# Designing a minibinder against D-ribose pyranase

The target is a D-ribose pyranase from Sphingobacterium, possibly a single domain of the protein.

Target sequence: MKKRISYLLLVFSVLFISCQPNKTPVPDGQKSTSWKKQLQTELPQLGHRNWLLVVDKAFPLLADENIQIIETNEQLVDVLNEVKNQVGEQAHVKPILYKDLELDYLNEELVPGIEKFKKDLYRIYPKESYSVISHNEIFSKMDAASKLFKVLVLKTNAVMPYSSVFMELDCKYWNVDKEILLRDKIKKGDSGN

The binder has 63 residues and three helices.

Starting sequence: GMSFEEAEEIFIDMVEEAIEEFGLQYEKNMKAANKVFDYYKRIIREGEDMSIEEAFEIWLRLI

Backbone model:
């Protein structure tokens, strides 16, 4: 069982890395400020279980109709900073951040400029705020999530591998502790004060 | 009846299958699941009734 799961995840990774045909791209010519307005309009409509991805230039376009691609034509760090500001203004969602495990293993020999990129990235959200996840697991999560829930993808000009940031939106005003308290009240017939 | 160890194994298997199905982050959602299972154990110890399926549904409402 363990080997079969690992093999399936590896196969997924290879399939997603290949240059596959993309679904119809967003029309080119969007101004740099138009994607910010689009995000501002759409973000209030997103809820928990929705995803917001800030991805490198070569990130594959997935064919699922629940996946929406926005071409930003901006650097990843600048896009992420705008995302942080807009998400931070929401009353209903908070970010859960993921990054590729592989990013931590890249160095200047493999990817010139990667150390400055990591430094700038971690100024926006501290390194410890990210969950580290394998590339295969991220794509498996995206495939499963997109079957039922909207995924918004902000495509950037970053030409660095494994540089994407994956944001799961989580409920800002409800959690497991509150759910347990509610269920306990219901079970005990206590409608409260 | 079923021991808490047996119930936990069944509950965690259900949670792990759902984590995979919905593409959820493992550590965060498993931490929440463990809290729900602690609640299940408390309810049973108090002499109240709760099934493993009921506990799973509580967790599922959060996800």
């Amino acid at each position: 069982m363990k080997k079969r799961i690992s093999y399936l995840l590896l196969v997924f990774s290879v399939l997603f890395i290949s240059c596959q045909p993309n679904k119809t791209p967003v029309p080119d010519g969007q101004k740099s400020t138009s994607w910010k307005k689009q995000l501002q309009t759409e973000l209030p409509q997103l809820g928990h279980r929705n995803w917001l991805l800030v991805v490198d230039k070569a990130f594959p376009l997935l064919a699922d109709e629940n996946i929406q691609i926005i071409e930003t034509n901006e650097q990843l760090v600048d896009v992420l900073n705008e995302v942080k500001n807009q998400v931070g203004e929401q009353a209903h969602v908070k970010p859960i951040l993921y990054k590729d495990l592989e990013l931590d293993y890249l160095n200047e020999e493999l990817v010139p400029g990667i150390e400055k990129f990591k430094k700038d990235l971690y100024r926006i959200y501290p390194k410890e705020s990210y969950s580290v996840i394998s590339h295969n697991e991220i794509f498996s999560k995206m495939d499963a999530a997109s079957k039922l829930f909207k995924v918004l993808v902000l495509k950037t000009n970053a030409v660095m591998p494994y540089s994407s940031v994956f944001m799961e939106l989580d409920c800002k005003y409800w959690n497991v502790d509150k759910e347990i308290l509610l269920r306990d009240k219901i079970k005990k017939g206590d409608s409260g004060n | 009846g079923m021991s808490f160890e047996e119930a936990e194994e069944i509950f965690i298997d259900m949670v792990e299958e759902a984590i995979e199905e919905f593409g959820l982050q493992y550590e965060k959602n498993m931490k929440a699941a463990n809290k729900v299972f602690d609640y299940y154990k408390r309810i049973i110890r108090e002499g109240e009734d709760m099934s493993i399926e009921e506990a799973f549904e509580i967790w599922l409402r959060l996800i």

The target site includes a helical stretch from Val176 to Lys188, strand residues such as Arg49, Tyr98 and Asp170, and the helical residues Lys141 and Leu148. All structures and binding outcomes here come from prediction, not measurement. Each candidate is made from, and compared with, the best design so far, called the incumbent.

## L24Q+K28G+L60W

Q: Binder Leu24 hydrogen-bonds through its backbone to target Lys141. Binder Lys28 touches target Ile96 and pairs with Asp170, while binder Leu60 has no steady contact. Does L24Q+K28G+L60W make a better predicted binder?

A: No, it is about the same, and the incumbent stays. Gln24 keeps the backbone bond and Gly28 loses the lysine's contacts, while Trp60 reaches target Arg49 and binder Gln25 meets target Ile96. Gains and losses may cancel.

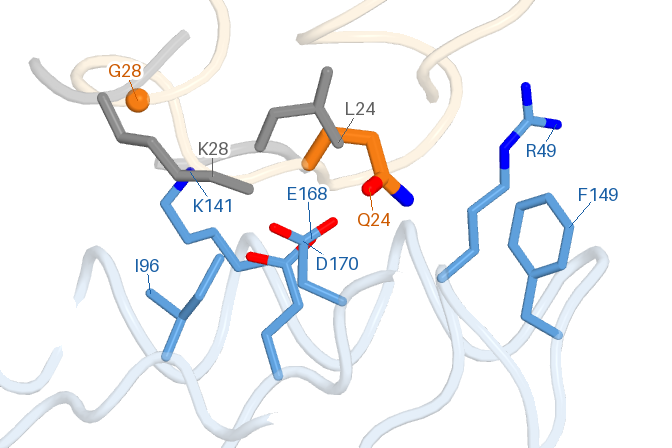
L24Q+K28G near target Lys141, Ile96 and Asp170, with old side chains gray, new ones orange and target residues blue. Dashes in these pictures mark polar contacts in a single prediction; the text goes by what most predictions agree on, which may be fewer bonds.

## V36D

Q: Val36, in the binder's second helix, grazes target Val176 and Ile180. Would V36D be a gain or a loss for predicted binding?

A: A loss, so valine stays. The candidate cannot be placed confidently on the target. A carboxylate beside these nonpolar side chains probably gives up water without finding a partner.

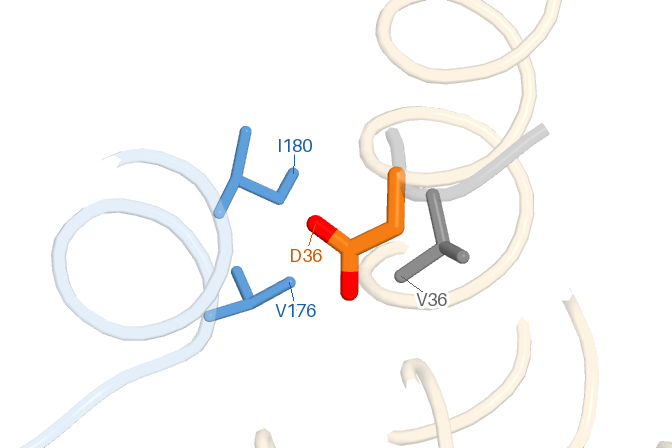
V36D, overlaid on the earlier pose, beside target Val176 and Ile180.

## F22K

Q: Phe22, in the binder's first helix, rests against target Leu148. Does F22K retain, exceed or fall short of the incumbent's predicted binding?

A: It exceeds it and becomes the incumbent. Lys22 trades the leucine contact for a hydrogen bond from its backbone to target Arg49. The benefit may come from how the main chain settles, since the new charge forms no salt bridge.

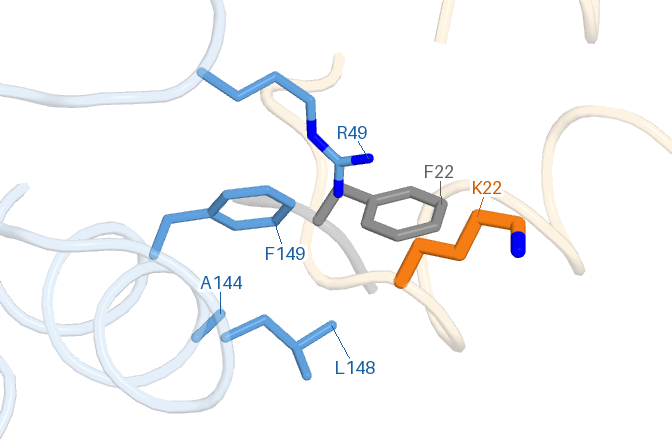
F22K with target Arg49, Leu148 and Phe149.

## K35V

Q: Lys35, in the binder's second helix, lies against target Val176 and forms a salt bridge with Asp177. Does K35V hurt predicted binding?

A: Yes, it hurts, and lysine stays. Val35 still touches target Val176 but cannot pair with the aspartate. Binder Tyr39 also loses a hydrogen bond to target Asp184 while gaining contact with Arg183. Nonpolar contact apparently cannot make up for the lost polar interactions.

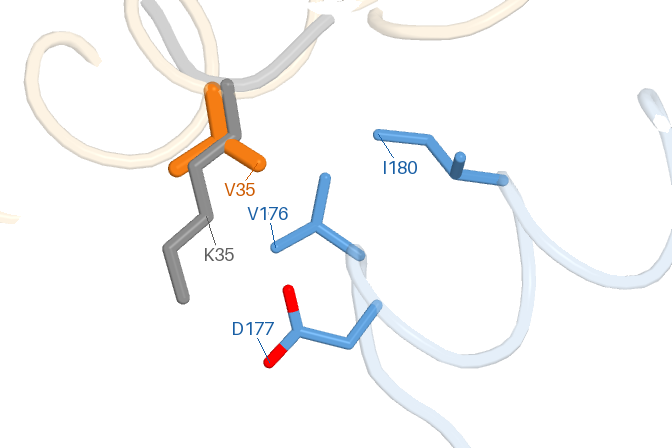
K35V with target Val176, Asp177 and Ile180.

## I58K

Q: Ile58, in the binder's third helix, leans on target Arg183. Is the effect of I58K on predicted affinity positive, negative or null?

A: Strongly negative, and the replacement is dropped. No reliable bound arrangement emerges. Isoleucine can cover the hydrocarbon stem of an arginine, whereas lysine likely brings repulsion between positive charges.

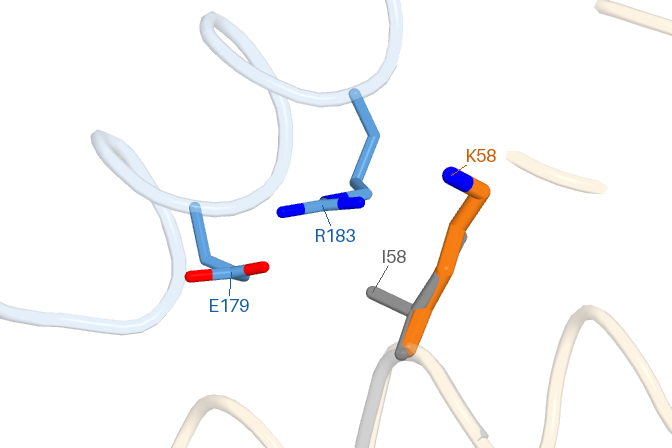
I58K, overlaid on the earlier pose, near target Glu179 and Arg183.

## I10E+K28P+R61K

Q: Binder Ile10 has no steady target contact. Binder Lys28 touches target Ile96 and now pairs with Glu168, and binder Arg61 lies along target Glu179 and Arg183. Is I10E+K28P+R61K predicted to be affinity-enhancing, affinity-reducing or affinity-neutral?

A: Affinity-reducing, so the incumbent stands. Glu10 stays off the target and Lys61 keeps the arginine's contacts, but Pro28 loses the salt bridge and only brushes target Tyr98. New contacts elsewhere, with target Leu148, Arg49 and His48, do not compensate. Proline may disturb the second helix, though its effect is not isolated.

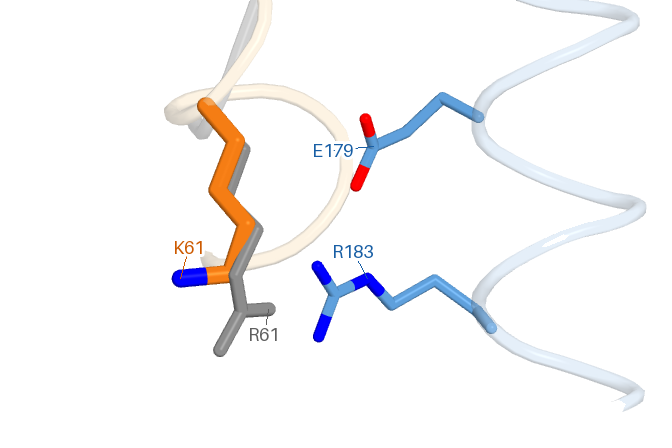
R61K beside target Glu179 and Arg183.

## Q25E+V36F+I43E

Q: Binder loop residue Gln25 touches target Tyr98 and Lys141. In the binder's second helix, Val36 skims target Val176 and Ile180, and Ile43 meets target Lys187. Does Q25E+V36F+I43E make a better predicted binder?

A: No, a far worse one, and it is discarded. With no dependable model of the complex, contacts cannot identify the cause. Phe36 may be too bulky, or Glu25 may be repelled by target Glu168.

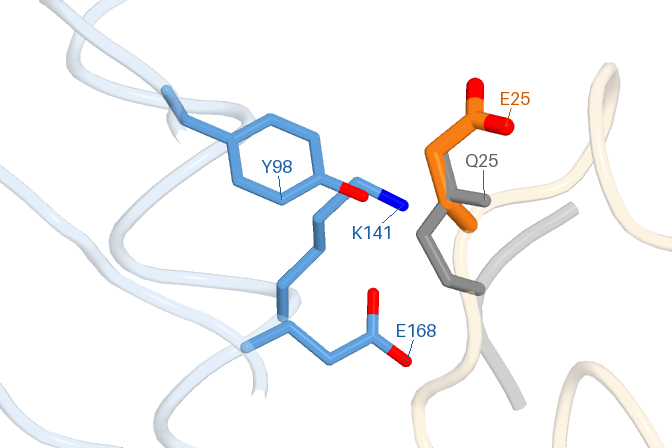
Q25E with target Tyr98, Lys141 and Glu168.

## E46M

Q: Glu46, in the binder's second helix, forms a salt bridge with target Lys188 but sits near the like charge of Asp184. Would E46M be a gain or a loss for modelled binding?

A: A loss, so glutamate stays. Met46 makes no lasting target contact, which suggests that the salt bridge is worth more than the nearby repulsion costs.

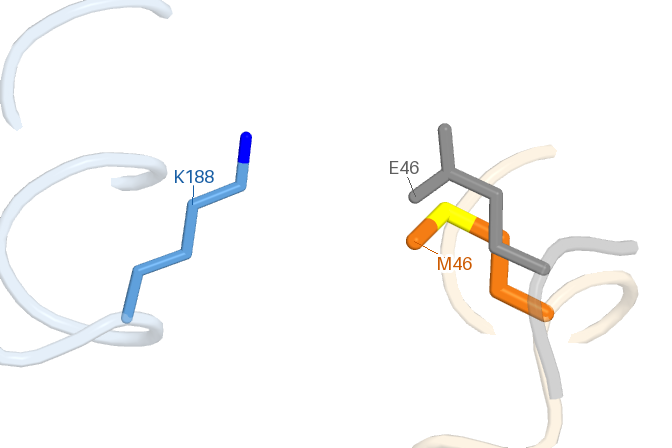
E46M beside target Lys188.

## Q25N

Q: Gln25, in the loop after the binder's first helix, rests against target Tyr98 and Lys141. Does Q25N retain, exceed or fall short of the incumbent's computed binding?

A: It exceeds it by a wide margin and becomes the incumbent. Asn25 both touches and hydrogen-bonds to target Tyr98. The backbone of binder Gly23 gains a bond to target Lys141, although binder Lys28 loses its bridge to target Glu168. Being one carbon shorter probably positions the amide better and lets the loop settle closer.

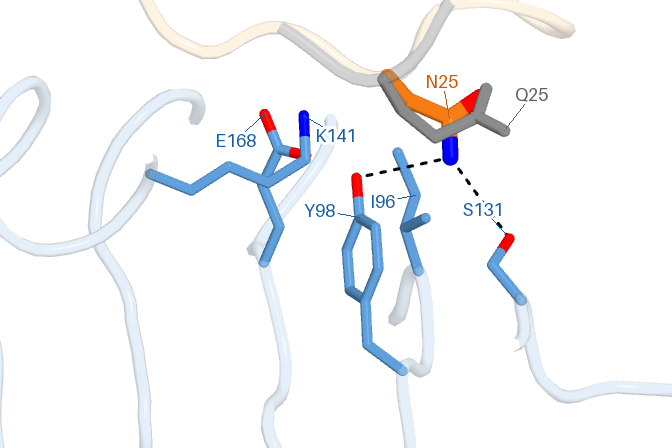
Q25N, with the old binder overlaid on the new pose, near target Tyr98, Lys141 and Glu168.

## Y39W

Q: Tyr39, in the binder's second helix, contacts target Ile180 and Asp184, hydrogen-bonding to the aspartate's side chain and backbone. Does Y39W hurt predicted binding?

A: Yes, badly, and tyrosine stays. Trp39 touches target Ile180 and Arg183 and still bonds to Asp184, but not to its backbone. Backbone bonds from binder Lys22 to target Arg49 and from binder Asp49 to target Lys187 also disappear. The larger ring, lacking tyrosine's hydroxyl, may shift the whole binder.

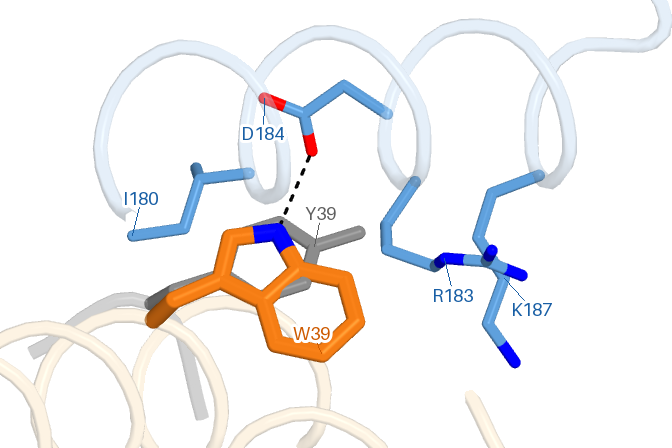
Y39W among target Ile180, Arg183, Asp184 and Lys187.

## A32I

Q: Ala32, in the binder's second helix, sits against target Val176. Is the effect of A32I on computed affinity positive, negative or null?

A: Strongly negative, so alanine stays. Ile32 touches the same valine, and binder Lys28 regains target Glu168. However, binder Lys22 and Gly23 lose their backbone bonds to the target, and binder Lys35 loses close contact with target Asp177. A branched side chain in this tight spot plausibly wedges the surfaces apart.

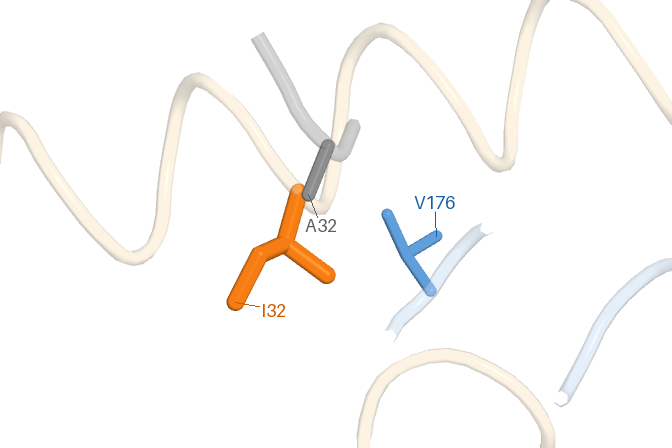
A32I beside target Val176.

## A18V

Q: Ala18, in the binder's first helix, has no steady target contact. Is A18V predicted to be affinity-enhancing, affinity-reducing or affinity-neutral?

A: Roughly affinity-neutral, and it is not kept. Val18 also stays clear of the target, which probably explains the tolerance. Elsewhere, binder Val36 gains contact with target Ile180, and the backbone bond to target Arg49 passes from binder Lys22 to Ile63.

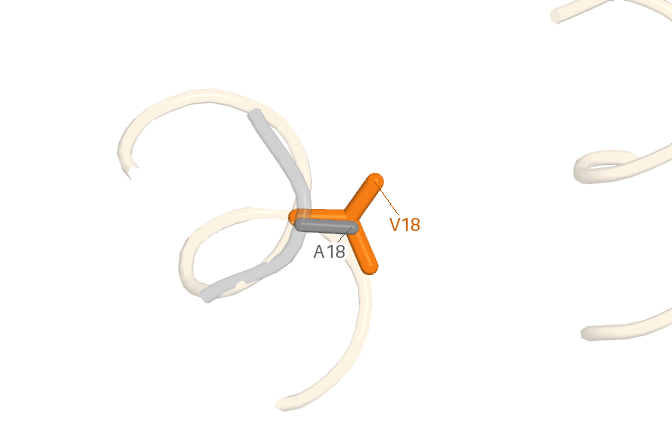
A18V, with no target residue close enough to draw.

## V36I+R45E+R61S

Q: Binder Val36 only just reaches target Val176 and Ile180. Binder Arg45 has no steady contact, and binder Arg61 lies against target Glu179 and the like-charged Arg183. Does V36I+R45E+R61S make a better predicted binder?

A: No, it is essentially no different, and the incumbent stays. Ile36 meets both nonpolar residues more fully, Glu45 stays off the target, and Ser61 trades the arginine's contacts for a hydrogen bond to target Glu179. Binder Lys22 and Gly23 lose their backbone bonds, so opposing effects may balance.

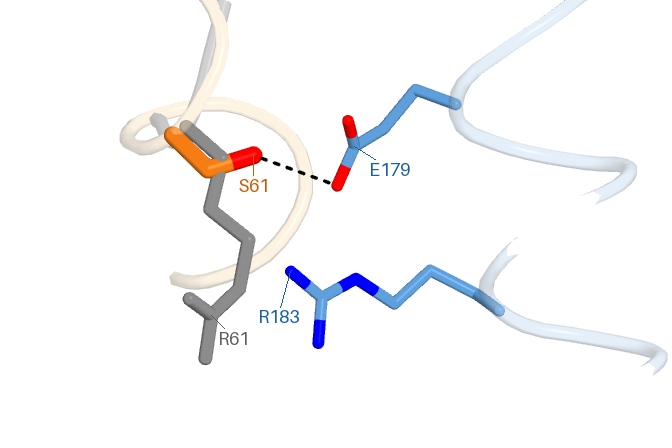
R61S near target Glu179 and Arg183.

## N25R+K28R+L62M

Q: Binder Asn25 hydrogen-bonds to target Tyr98, and binder Lys28 touches target Ile96 and pairs with Asp170. Leu62, in the binder's third helix, covers target Asn175, Val176 and Glu179. Would N25R+K28R+L62M be a gain or a loss for predicted binding?

A: A large loss, and it is dropped. Arg28 adds a bridge to target Glu168 and Met62 adds contact with target Trp174, but Arg25 loses the bond to Tyr98 and binder Gly23 its bond to target Lys141. Disrupting the loop is the likeliest cause, given Q25N, although these replacements are not separated.

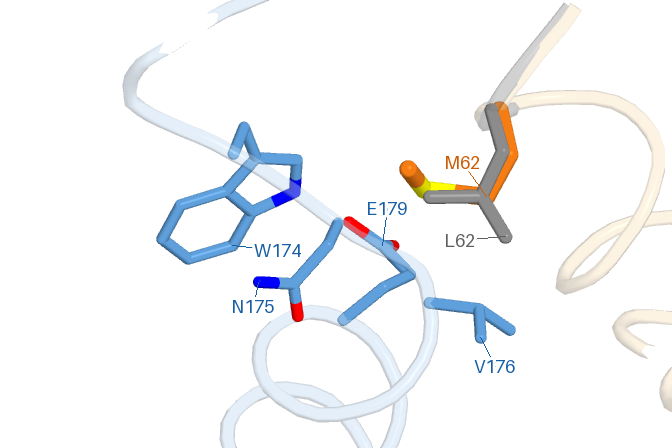
L62M with target Trp174, Asn175, Val176 and Glu179.

## N29D+V36I+E48L

Q: In the binder's second helix, Asn29 has no steady contact and Val36 grazes target Val176 and Ile180. Binder loop residue Glu48 touches target Lys187. Does N29D+V36I+E48L retain, exceed or fall short of the incumbent's predicted binding?

A: It exceeds it, and all three replacements carry forward. Asp29 forms a salt bridge with target Arg49, Ile36 fits against target Val176 and Ile180, and Leu48 rests on target Lys188. Binder Asn25 gains hydrogen bonds to target Lys141 and Glu168, and binder Leu24 moves from target Arg49 to Phe149, while binder Lys22 and Gly23 lose their backbone bonds. Charge pairing and fuller nonpolar contact may both help, but no single replacement can be credited.

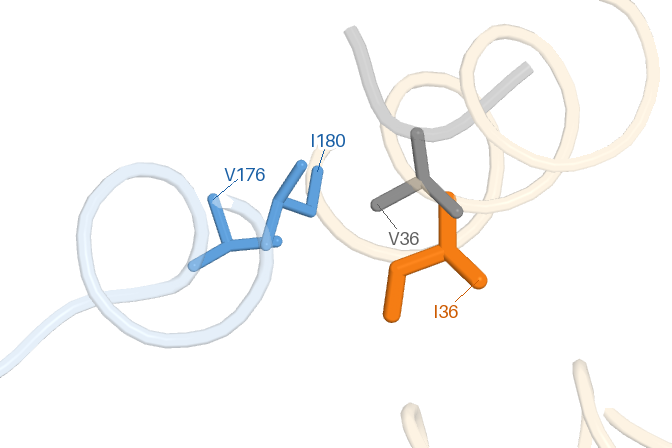
V36I beside target Val176 and Ile180.

## M14K

Q: Met14, in the binder's first helix, makes no lasting target contact. Does M14K hurt predicted binding?

A: No, predicted binding is essentially unchanged, and the incumbent stays. Lys14 does not engage the target either, so its charge probably matters little to the interface.

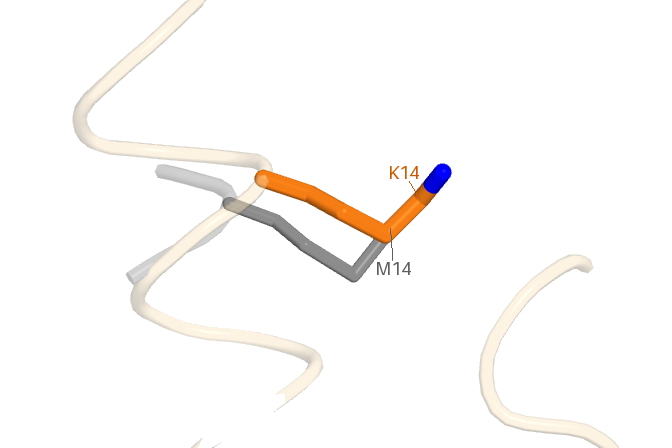
M14K, with no target residue near enough to draw.

## What the target wants from a binder

The best design carries F22K+Q25N+N29D+V36I+E48L. Its predicted binding is far better than the starting design's, and its interface is modelled with confidence.

Final sequence: GMSFEEAEEIFIDMVEEAIEEKGLNYEKDMKAANKIFDYYKRIIREGLDMSIEEAFEIWLRLI

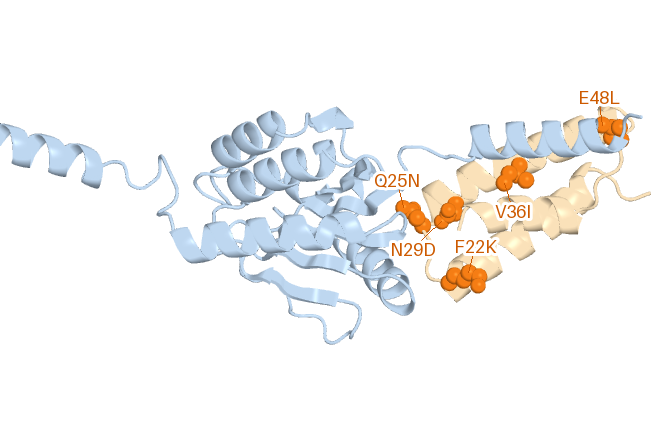
The final complex, with the target pale blue, the binder pale orange and side chains that differ from the start as orange spheres.

The predictions favor a second binder helix closely fitted to the target's Val176 to Lys188 stretch. That means a small Ala32 against target Val176, a medium aliphatic residue at binder position 36, and Tyr39 hydrogen-bonding to target Asp184. On the binder's third helix, nonpolar Ile58 suits target Arg183.

They also favor complementary charges around this patch, with binder Lys35 facing target Asp177 and binder Glu46 facing target Lys188. Binder Asp29 pairs with target Arg49, and binder Lys28 with target Glu168 and Asp170, though neither position is tested alone. In the binder's loop, the short amide of Asn25 is strongly preferred to glutamine beside target Tyr98, Lys141 and Glu168. Lysine is favored over phenylalanine at binder position 22, for reasons the final contacts leave unclear.

The predictions argue against extra bulk at binder positions 32 and 39, negative charge at 36, positive charge at 58, and removing the salt bridges at 35 and 46. The replacements tried at binder positions 14 and 18, away from the interface, make little predicted difference.